The target was an HTH gntR-type domain-containing protein from Actinomycetes, possibly just one domain of it.

Target sequence: MTPPGHTPQQRIAETVAAELRERILGGSDADRLPTQDQLVREFGVSYPSVREALRILETEGLVTVRRGSVGGAEVHRPDQSSAAYHLGLVLQGARVTLGDLAEGLLRLEPLSAAEVARRPDRMTAVVPVLLANVEASAEAVSDGVAFTRTAREFHDLLVAFTPNDTIRYVVRSLVALWSAQEQQWAALVTRRGEYPSPAEARGAVRTHRRLVEEIAAGRADEVQRLVRRHLAATQAVLLERFAGDVVAASPARTARVRA

Starting nanobody, numbered sequentially along the chain: QVQLQESGGGLVQSGGSLRLSCAASRNIDRFKLLGWYRQAPGNQRELVASIYGERPIRYVDSVKGRFTISRDIAENTVYLQMNSLNPEDTAVYYCKGFELPRFHPKDYWGKGTQVTVSS

Folding the sequences together gives this model.
């Protein structure tokens, strides 16, 4: 957060940080920034200004500054999984429940799916990928782990085709968080012998196939209704037991941010 | 970054066979879907065959039993074995890779290779 009334040195450091942030996020593949000496020469500014710019970037999580003069700061570029993880941290810290997360998805995922159905390029860009997922899940109906993984992938693929970038990142993050909770729950249910039957799995496959058909036909309103109904039904199984549980940003899977 | 290059097209008599190859510059195991599409003059590009993950999943009805899609991760190559060819198979064949990258889904297309089946 940039405070008002900056000193001249703070304005210089913020300008350097902004330029470096643009370089980091603007498509450079470099794993490291130039050294502090190189940055001083490049920008024509003082060492304290470069150090402050690097501190700003480090606070933002875009670099790690190493002690000493060995090489430049290490670059870290945020991605979809880091967005989902940090949203999860906020939700967990605020004690947001799985029921609340499910309600948010129930309101947002159908809207994203409706927009996918409105894409003019859906028959070339969308439908082939979604159908391939449906067929993979159909082949997996007797393998509960493979089926659950593939069926969860359908929802991430679906929202990944959302044409608005902002909505896509937000909804994909919610889908990822829900999928992580569902995966943990599925493992528990399998251990207790409560795993969905092959008949239930085949029913889910039929629903996903119907969704792809409605998307192909461009029936956005029907896609919205069908996704909402499908989500409500699948969420109900987990919510009967765990609606009051707090969202976990990093369930038993992993806590590290993917590189 | 990833580039796709098709080869193996050409002229073949009806009933013959061809094997198309699609070489990727790296990392075909990153693609969620790998596939072959074709486009005859005056038509839209259509799916021929695709792999989702590790297994062949889909073939368009007109090529089932005649075409086989496969991949070799070590060689970063996708193949299309085309048997019992007929003149209706004449088209430019394109290799496609679909990736779910960090920010936006991305399609990678090859430049295409011509297949011509004579009577």
């Amino acid at each position: 957060m940039t405070p008002p009334g900056h000193t001249p040195q703070q304005r210089i450091a913020e300008t350097v940080a902004a330029e470096l942030r643009e370089r980091i996020l603007g498509g450079s593949d470099a794993d490291r920034l130039p050294t502090q000496d190189q940055l001083v020469r490049e920008f024509g500014v003082s060492y304290p200004s470069v150090r402050e710019a690097l501190r700003i970037l480090e606070t933002e999580g875009l670099v790690t500054v190493r002690r000493g003069s060995v090489g430049g700061a290490e670059v870290h570029r945020p991605d979809q999984s880091s967005a989902a993880y940090h949203l999860g941290l906020v939700l967990q810290g605020a004690r947001v429940t799985l029921g609340d997360l499910a309600e948010g998805l129930l309101r947002l995922e159908p809207l994203s799916a409706a927009e996918v159905a409105r894409r003019p390029d859906r028959m070339t860009a969308v439908v082939p990928v979604l159908l391939a997922n449906v067929e993979a899940s159909a082949e997996a109906v007797s393998d509960g782990v493979a089926f659950t993984r593939t069926a969860r992938e359908f929802h991430d693929l679906l929202v990944a085709f959302t044409p608005n970038d902002t909505i896509r990142y937000v909804v994909r993050s919610l889908v990822a968080l829900w999928s992580a909770q569902e995966q943990q729950w599925a493992a528990l249910v399998t251990r207790r012998g409560e795993y969905p039957s092959p008949a239930e799995a085949r029913g889910a496959v039929r629903t996903h196939r119907r969704l792809v058909e409605e998307i192909a036909a461009g029936r956005a309103d029907e896609v919205q209704r069908l996704v909402r109904r499908h989500l409500a039904a699948t969420q109900a199984v987990l919510l009967e037991r765990f609606a009051g549980d707090v969202v976990a940003a990093s369930p038993a899977r992993t806590a590290r941010v993917r590189a | 970054q990833v580039q796709l290059q098709e080869s193996g097209g050409g002229l073949v008599q009806s009933g013959g066979s061809l094997r198309l190859s699609c070489a990727a510059s790296r990392n075909i195991d990153r693609f969620k879907l790998l596939g072959w599409y074709r486009q005859a003059p005056g038509n839209q590009r259509e799916l021929v065959a695709s792999i989702y993950g590790e297994r062949p999943i889909r073939y368009v009805d007109s090529v089932k039993g005649r075409f086989t899609i496969s991949r070799d991760i070590a060689e970063n190559t996708v193949y299309l074995q085309m048997n019992s060819l007929n003149p209706e198979d004449t088209a430019v064949y394109y290799c496609k890779g679909f990736e779910l990258p960090r920010f936006h889904p991305k399609d990678y297309w090859g430049k295409g290779t011509q297949v011509t089946v004579s009577s």

All structures and binding effects here were model predictions, and experiments might show something different.

The first mutant was Phe98Gly, in the nanobody's CDR3, where the phenylalanine ring had rested against the target's Val129 and Phe161. The predicted effect on binding was severely detrimental, and the starting design remained the running best. The mutant could not be placed on the target with any certainty, so there were no new contacts to read. Glycine probably left a hole at a hydrophobic patch, and it may also have loosened the base of the loop.

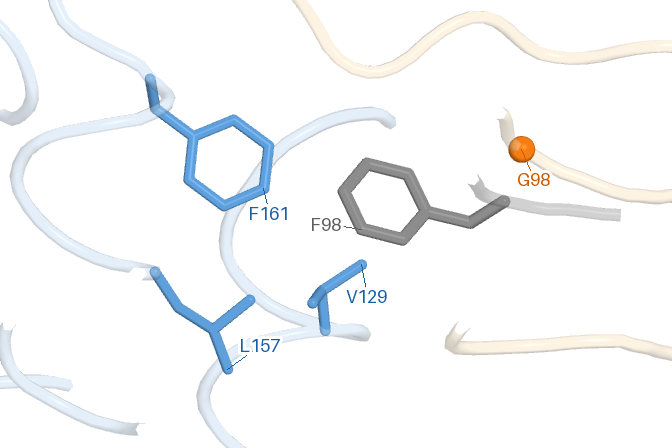
Phe98Gly beside the target's Val129, Leu157 and Phe161, with the old side chain in gray, the new one in orange and target residues in blue. Each close-up shows one of several predicted models, with close polar atoms joined by dashes; the text follows the consensus of the predictions, so the two can differ.

Phe98Val put a small, branched hydrocarbon in place of the same ring between the target's Val129 and Phe161. Set against the running best, this variant was predicted to bind more weakly, and it was dropped. The valine still met Val129 but no longer reached Phe161. Hydrophobic character alone was apparently insufficient, and the side chain also needed the size to span the patch.

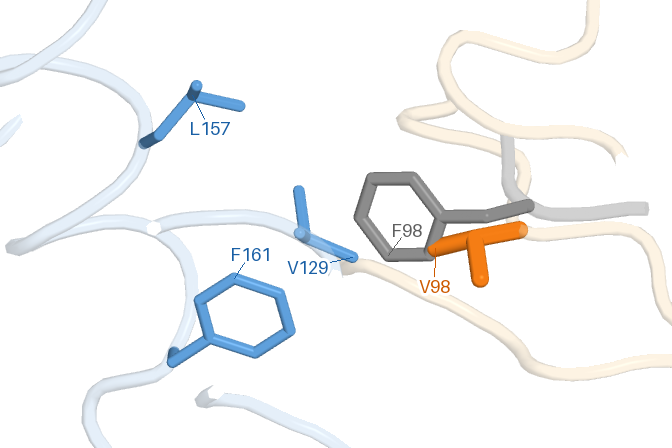
Phe98Val with the target's Val129, Leu157 and Phe161.

Further along CDR3, His104Gly removed an imidazole that lay against the target's Arg168 and hydrogen bonded to it. Under this variant, interaction with the target was predicted to be favoured, and it became the running best. The glycine only grazed Arg168 and Arg172, but other binder residues found new partners: Phe98 reached Leu157, Leu100 reached Ala160, and Pro56 met Ala136, while Ile57 left Ala132. My reading was that the histidine had propped the loop away from the helical surface, and that closer hydrophobic seating was worth more than its hydrogen bond.

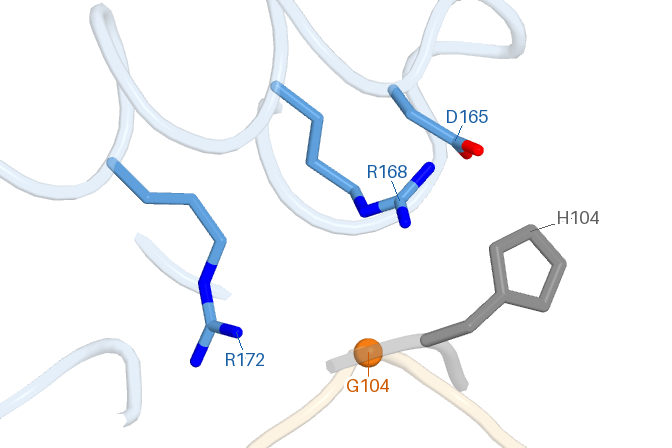
His104Gly with the target's Asp165, Arg168 and Arg172.

In CDR1, Lys32Asn replaced a lysine that leaned on the target's Glu153 and formed a salt bridge with it. Following this mutation, the modelled complex was much less stable, so the lysine stayed. The asparagine hardly reached Glu153, and although the binder's Tyr52 now sat against that glutamate, this did not compensate. A short, neutral amide offered neither the reach nor the charge of lysine, which suggested that the ion pair was an important anchor.

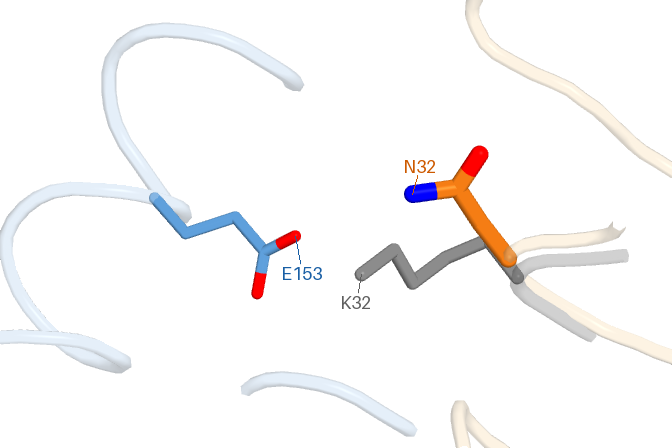
Lys32Asn with the target's Glu153.

Arg102Ser changed a CDR3 residue that lay against the target's Asp79 and made a main-chain hydrogen bond with the backbone of Gln80, with its positive charge close to that of Arg77. Under this mutation, predicted affinity held roughly steady, and the running best was unchanged. The serine kept the contact with Asp79, hydrogen bonded to the Gln80 backbone and used its own main chain to bond to Tyr169. The arginine side chain thus seemed dispensable, although relieving the clash of like charges brought no clear net gain.

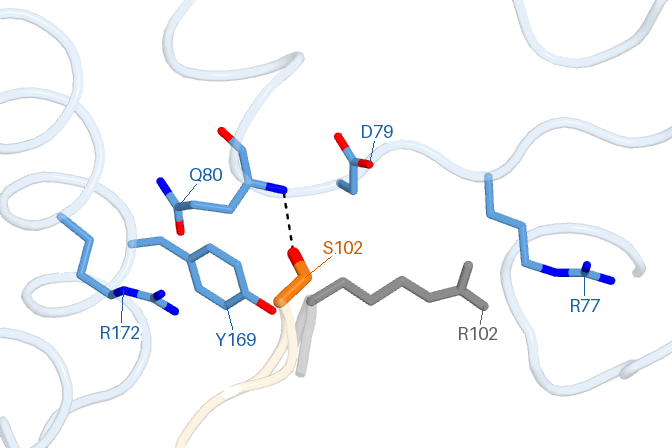
Arg102Ser with the target's Arg77, Asp79, Gln80, Tyr169 and Arg172.

At the foot of CDR3, Lys96Trp exchanged a lysine that hydrogen bonded to the backbone of the target's Thr124. With this mutation, the binder was predicted to end up binding worse, and the change was not kept. The indole settled against Val129 and the binder's Leu33 picked up Ala132, but the hydrogen bond disappeared, as did the contact between framework Trp109 and Thr124. The bulky ring probably disturbed the fit around Thr124 by more than its new hydrophobic contact could repay.

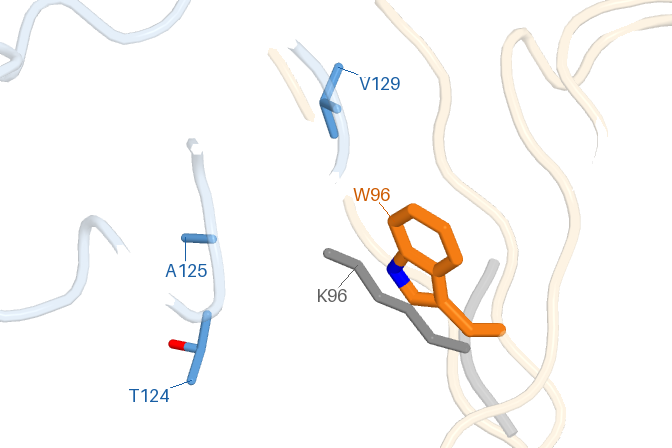
Lys96Trp with the target's Thr124, Ala125 and Val129.

Gly104Leu put a side chain back where the glycine had only brushed the target's Arg168 and Arg172. Its computed effect on binding was detrimental, and the glycine was retained. The leucine made a proper contact with Arg168, yet the binder's Leu100 came away from Ala160. That was the same contact that had appeared when the histidine was removed. Both histidine and leucine therefore seemed to engage Arg168 at the expense of the loop's seating, whether through their bulk or because they lacked glycine's backbone freedom.

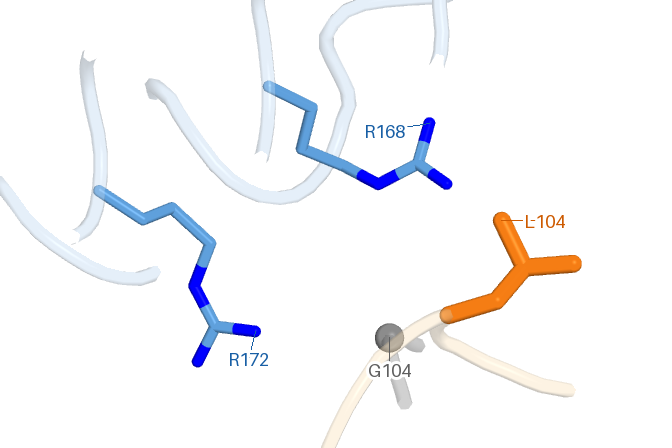
Gly104Leu with the target's Arg168 and Arg172.

In CDR2, Pro56Phe substituted an aromatic ring for a proline that sat against the target's Glu135, Ala136 and Glu139. This variant and the running best were predicted to bind about equally, so the proline stayed. The phenylalanine touched Ala136 and Glu139 but gave up Glu135. This face of the helix was largely acidic and presumably had little to offer a larger nonpolar group.

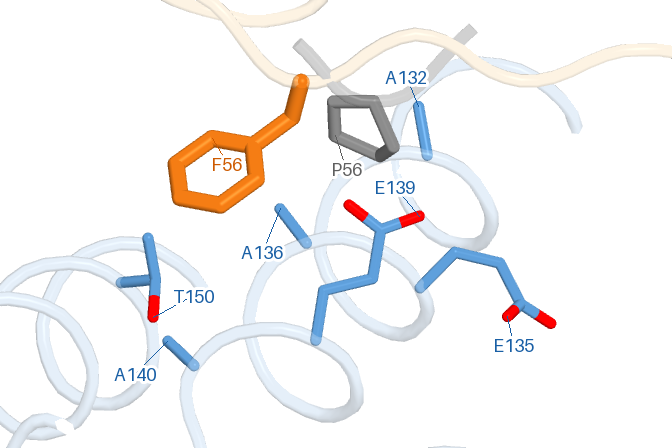
Pro56Phe with the target's Ala132, Glu135, Ala136, Glu139, Ala140 and Thr150.

Arg102Gly removed the whole side chain of the arginine that lay on the target's Asp79, close to Arg77, and whose main chain bonded to that of Gln80. Interaction with the target was expected to be favoured under this variant, which took over as the running best. The backbone bond to Gln80 survived, and the main chain of the neighbouring Pro101 gained a hydrogen bond to the target's Arg172. Charge relief could not be the whole explanation, since serine had also removed the charge without benefit. More likely, glycine allowed a backbone conformation that presented the loop better to the target.

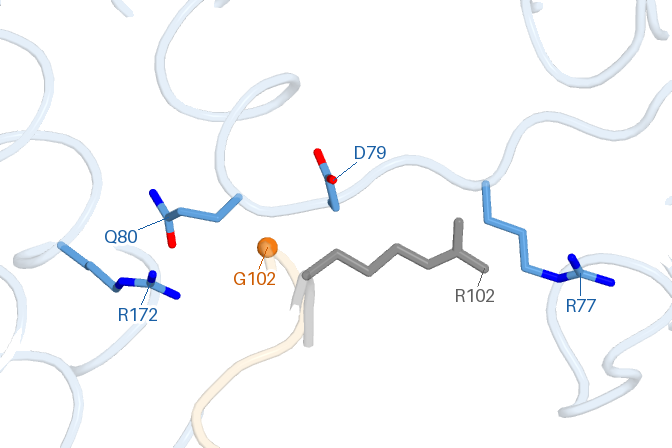
Arg102Gly with the target's Arg77, Asp79, Gln80 and Arg172.

Phe98Arg introduced a long, charged side chain in place of the ring, which by now contacted the target's Val129, Leu157 and Phe161. Following this mutation, the complex was predicted to be far less stable, and the mutant was discarded. No dependable binding arrangement emerged for it. Arginine had plenty of length, but burying its guanidinium group among these nonpolar residues would probably have meant shedding water with no countercharge in return.

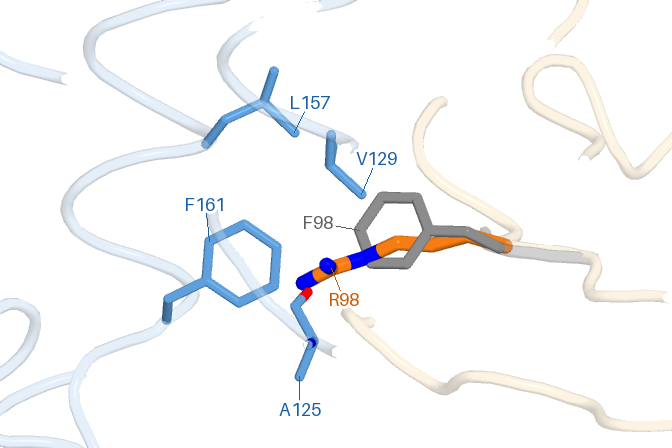
Phe98Arg, with the variant superimposed on the earlier design's pose, beside the target's Ala125, Val129, Leu157 and Phe161.

Leu100Ile swapped one isomer for another at a CDR3 position nestled against the target's Leu157, Ala160 and Arg172. Under this mutation, computed affinity went down, and the leucine was kept. The isoleucine touched the same target residues, so the contacts did not explain the loss. Branching closer to the backbone might have strained the loop or spoiled the fine fit, but that was only a guess.

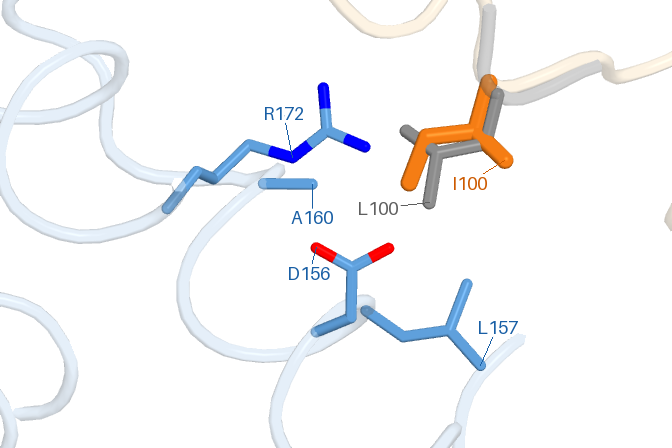
Leu100Ile with the target's Asp156, Leu157, Ala160 and Arg172.

Ser50Glu placed a longer, acidic side chain at the start of CDR2, where the serine had only skimmed the target's Ala132. In the prediction, the binder ended up binding worse, and the running best stood. The glutamate came no closer to engaging Ala132, but contacts shifted widely around it. The binder's Leu33 met Ala132, and its Arg55 reached Ala140 and hydrogen bonded to the backbone of Glu139. Meanwhile Tyr37 lost the target's Pro128, Arg58 lost Leu131, and Phe103 lost its main-chain bond to Tyr169. Accommodating a larger, unpaired charge may have tilted the whole nanobody.

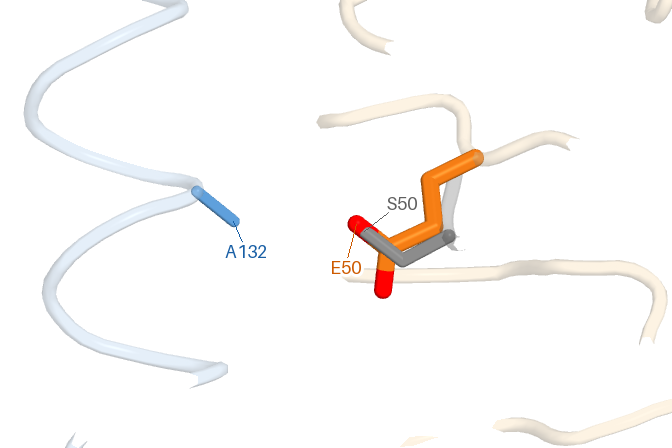
Ser50Glu with the target's Ala132.

Also in CDR2, Arg58Lys kept the positive charge of a residue that stretched across the target's Leu131 and Glu135. The predicted effect on binding was detrimental, so the arginine remained. The lysine held no lasting contact with the target. Charge alone was evidently not enough, and the greater reach and flat guanidinium group of arginine probably let it lie along the helix in a way that lysine could not.

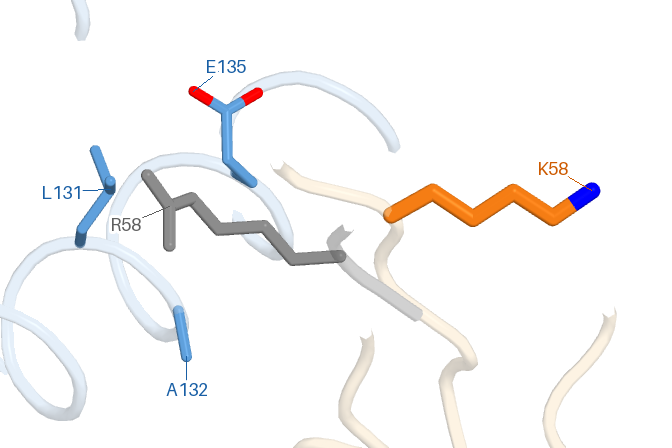
Arg58Lys with the target's Leu131, Ala132 and Glu135.

Pro56Ser brought a small polar residue to the CDR2 position where proline was now touching the target's Ala136 and Glu139. Compared with the running best, this variant was predicted to bind more tightly, and it was adopted. The serine stayed against Ala136 and added a hydrogen bond to Glu139. Neither proline nor phenylalanine had a side chain able to donate to that carboxylate, so the hydroxyl was the likeliest source of the gain.

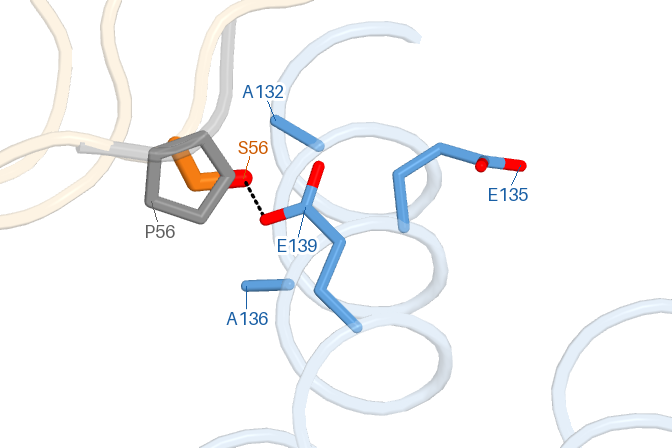
Pro56Ser with the target's Ala132, Glu135, Ala136 and Glu139.

Phe103Ile altered a CDR3 residue whose ring lay along the target loop formed by Arg77, Pro78 and Asp79, and whose main chain hydrogen bonded to Tyr169. Under this variant, the modelled interaction was essentially unaffected, and the running best kept its phenylalanine. The isoleucine lost the contacts with the target loop but preserved the bond to Tyr169. The ring apparently contributed little, and the backbone may have been the useful part of this residue.

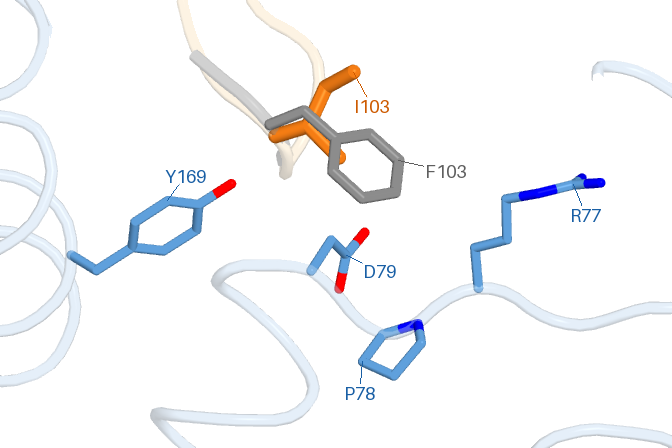
Phe103Ile with the target's Arg77, Pro78, Asp79 and Tyr169.

Phe98Ile put a medium-sized aliphatic side chain in place of the ring bridging the target's Val129, Leu157 and Phe161. Following this mutation, the predicted complex was much less stable, and the phenylalanine was retained. The isoleucine made only glancing contact with Ala125 and Val129. The binder's Lys96 regained a hydrogen bond to the Thr124 backbone, but framework residues Tyr37 and Leu47 both lifted off Pro128, and Leu100 left Ala160. Like valine, isoleucine seemed unable to span the patch, and here the surrounding interface loosened too. Its penalty was larger than valine's, though the two were tested in different backgrounds.

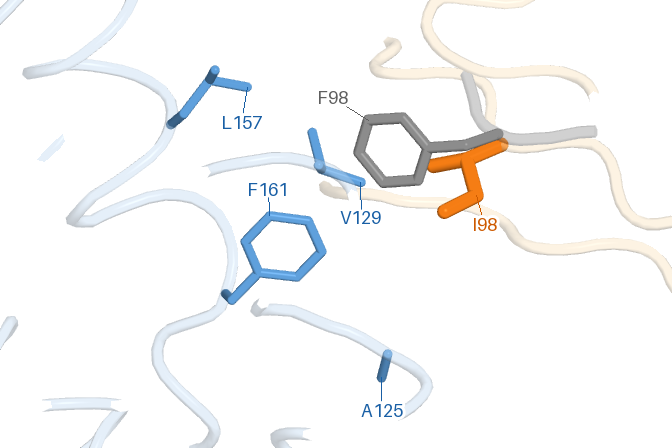
Phe98Ile with the target's Ala125, Val129, Leu157 and Phe161.

The best design overall combined Pro56Ser, Arg102Gly and His104Gly. It was predicted to bind far better than the starting nanobody, and its interface was modelled with confidence.

Final sequence: QVQLQESGGGLVQSGGSLRLSCAASRNIDRFKLLGWYRQAPGNQRELVASIYGERSIRYVDSVKGRFTISRDIAENTVYLQMNSLNPEDTAVYYCKGFELPGFGPKDYWGKGTQVTVSS

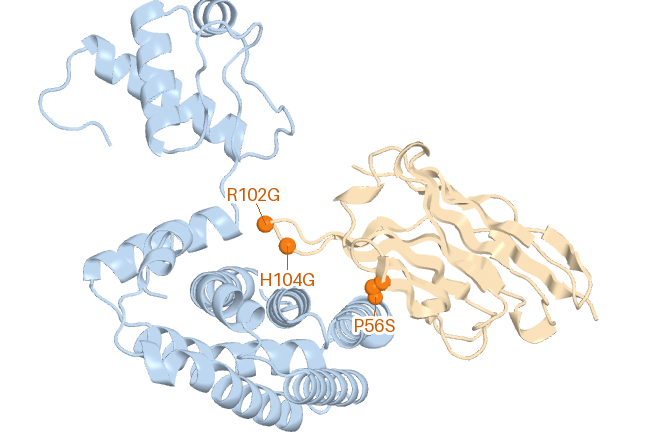
The whole final complex, with the target in pale blue, the binder in pale orange and the side chains that differ from the start as orange spheres.

Taken together, the predictions favoured a binder anchored on the target's hydrophobic helical patch of Val129, Leu157 and Phe161. That called for the aromatic ring of Phe98, with Leu100 beside it on Leu157 and Ala160. Around this core they favoured a long, positive side chain at binder position 32 to pair with Glu153, arginine at 58 across Leu131 and Glu135, and a small hydrogen bond donor at 56 for Glu139. Tyr52 and the framework residues Tyr37, Leu47 and Trp109 also lined the modelled interface, but their importance was never tested by mutation.

In the CDR3 stretch facing the target's Gln80, Tyr169 and Arg172, the predictions favoured main-chain hydrogen bonds, with glycine at binder positions 102 and 104 and either phenylalanine or isoleucine at 103. They argued against smaller or charged residues at 98, bulk at 96 or 104, and glutamate at 50. Even conservative swaps, isoleucine at 100 and lysine at 58, lowered predicted binding, and a new contact was no sign of improvement when it came at the cost of the fit nearby.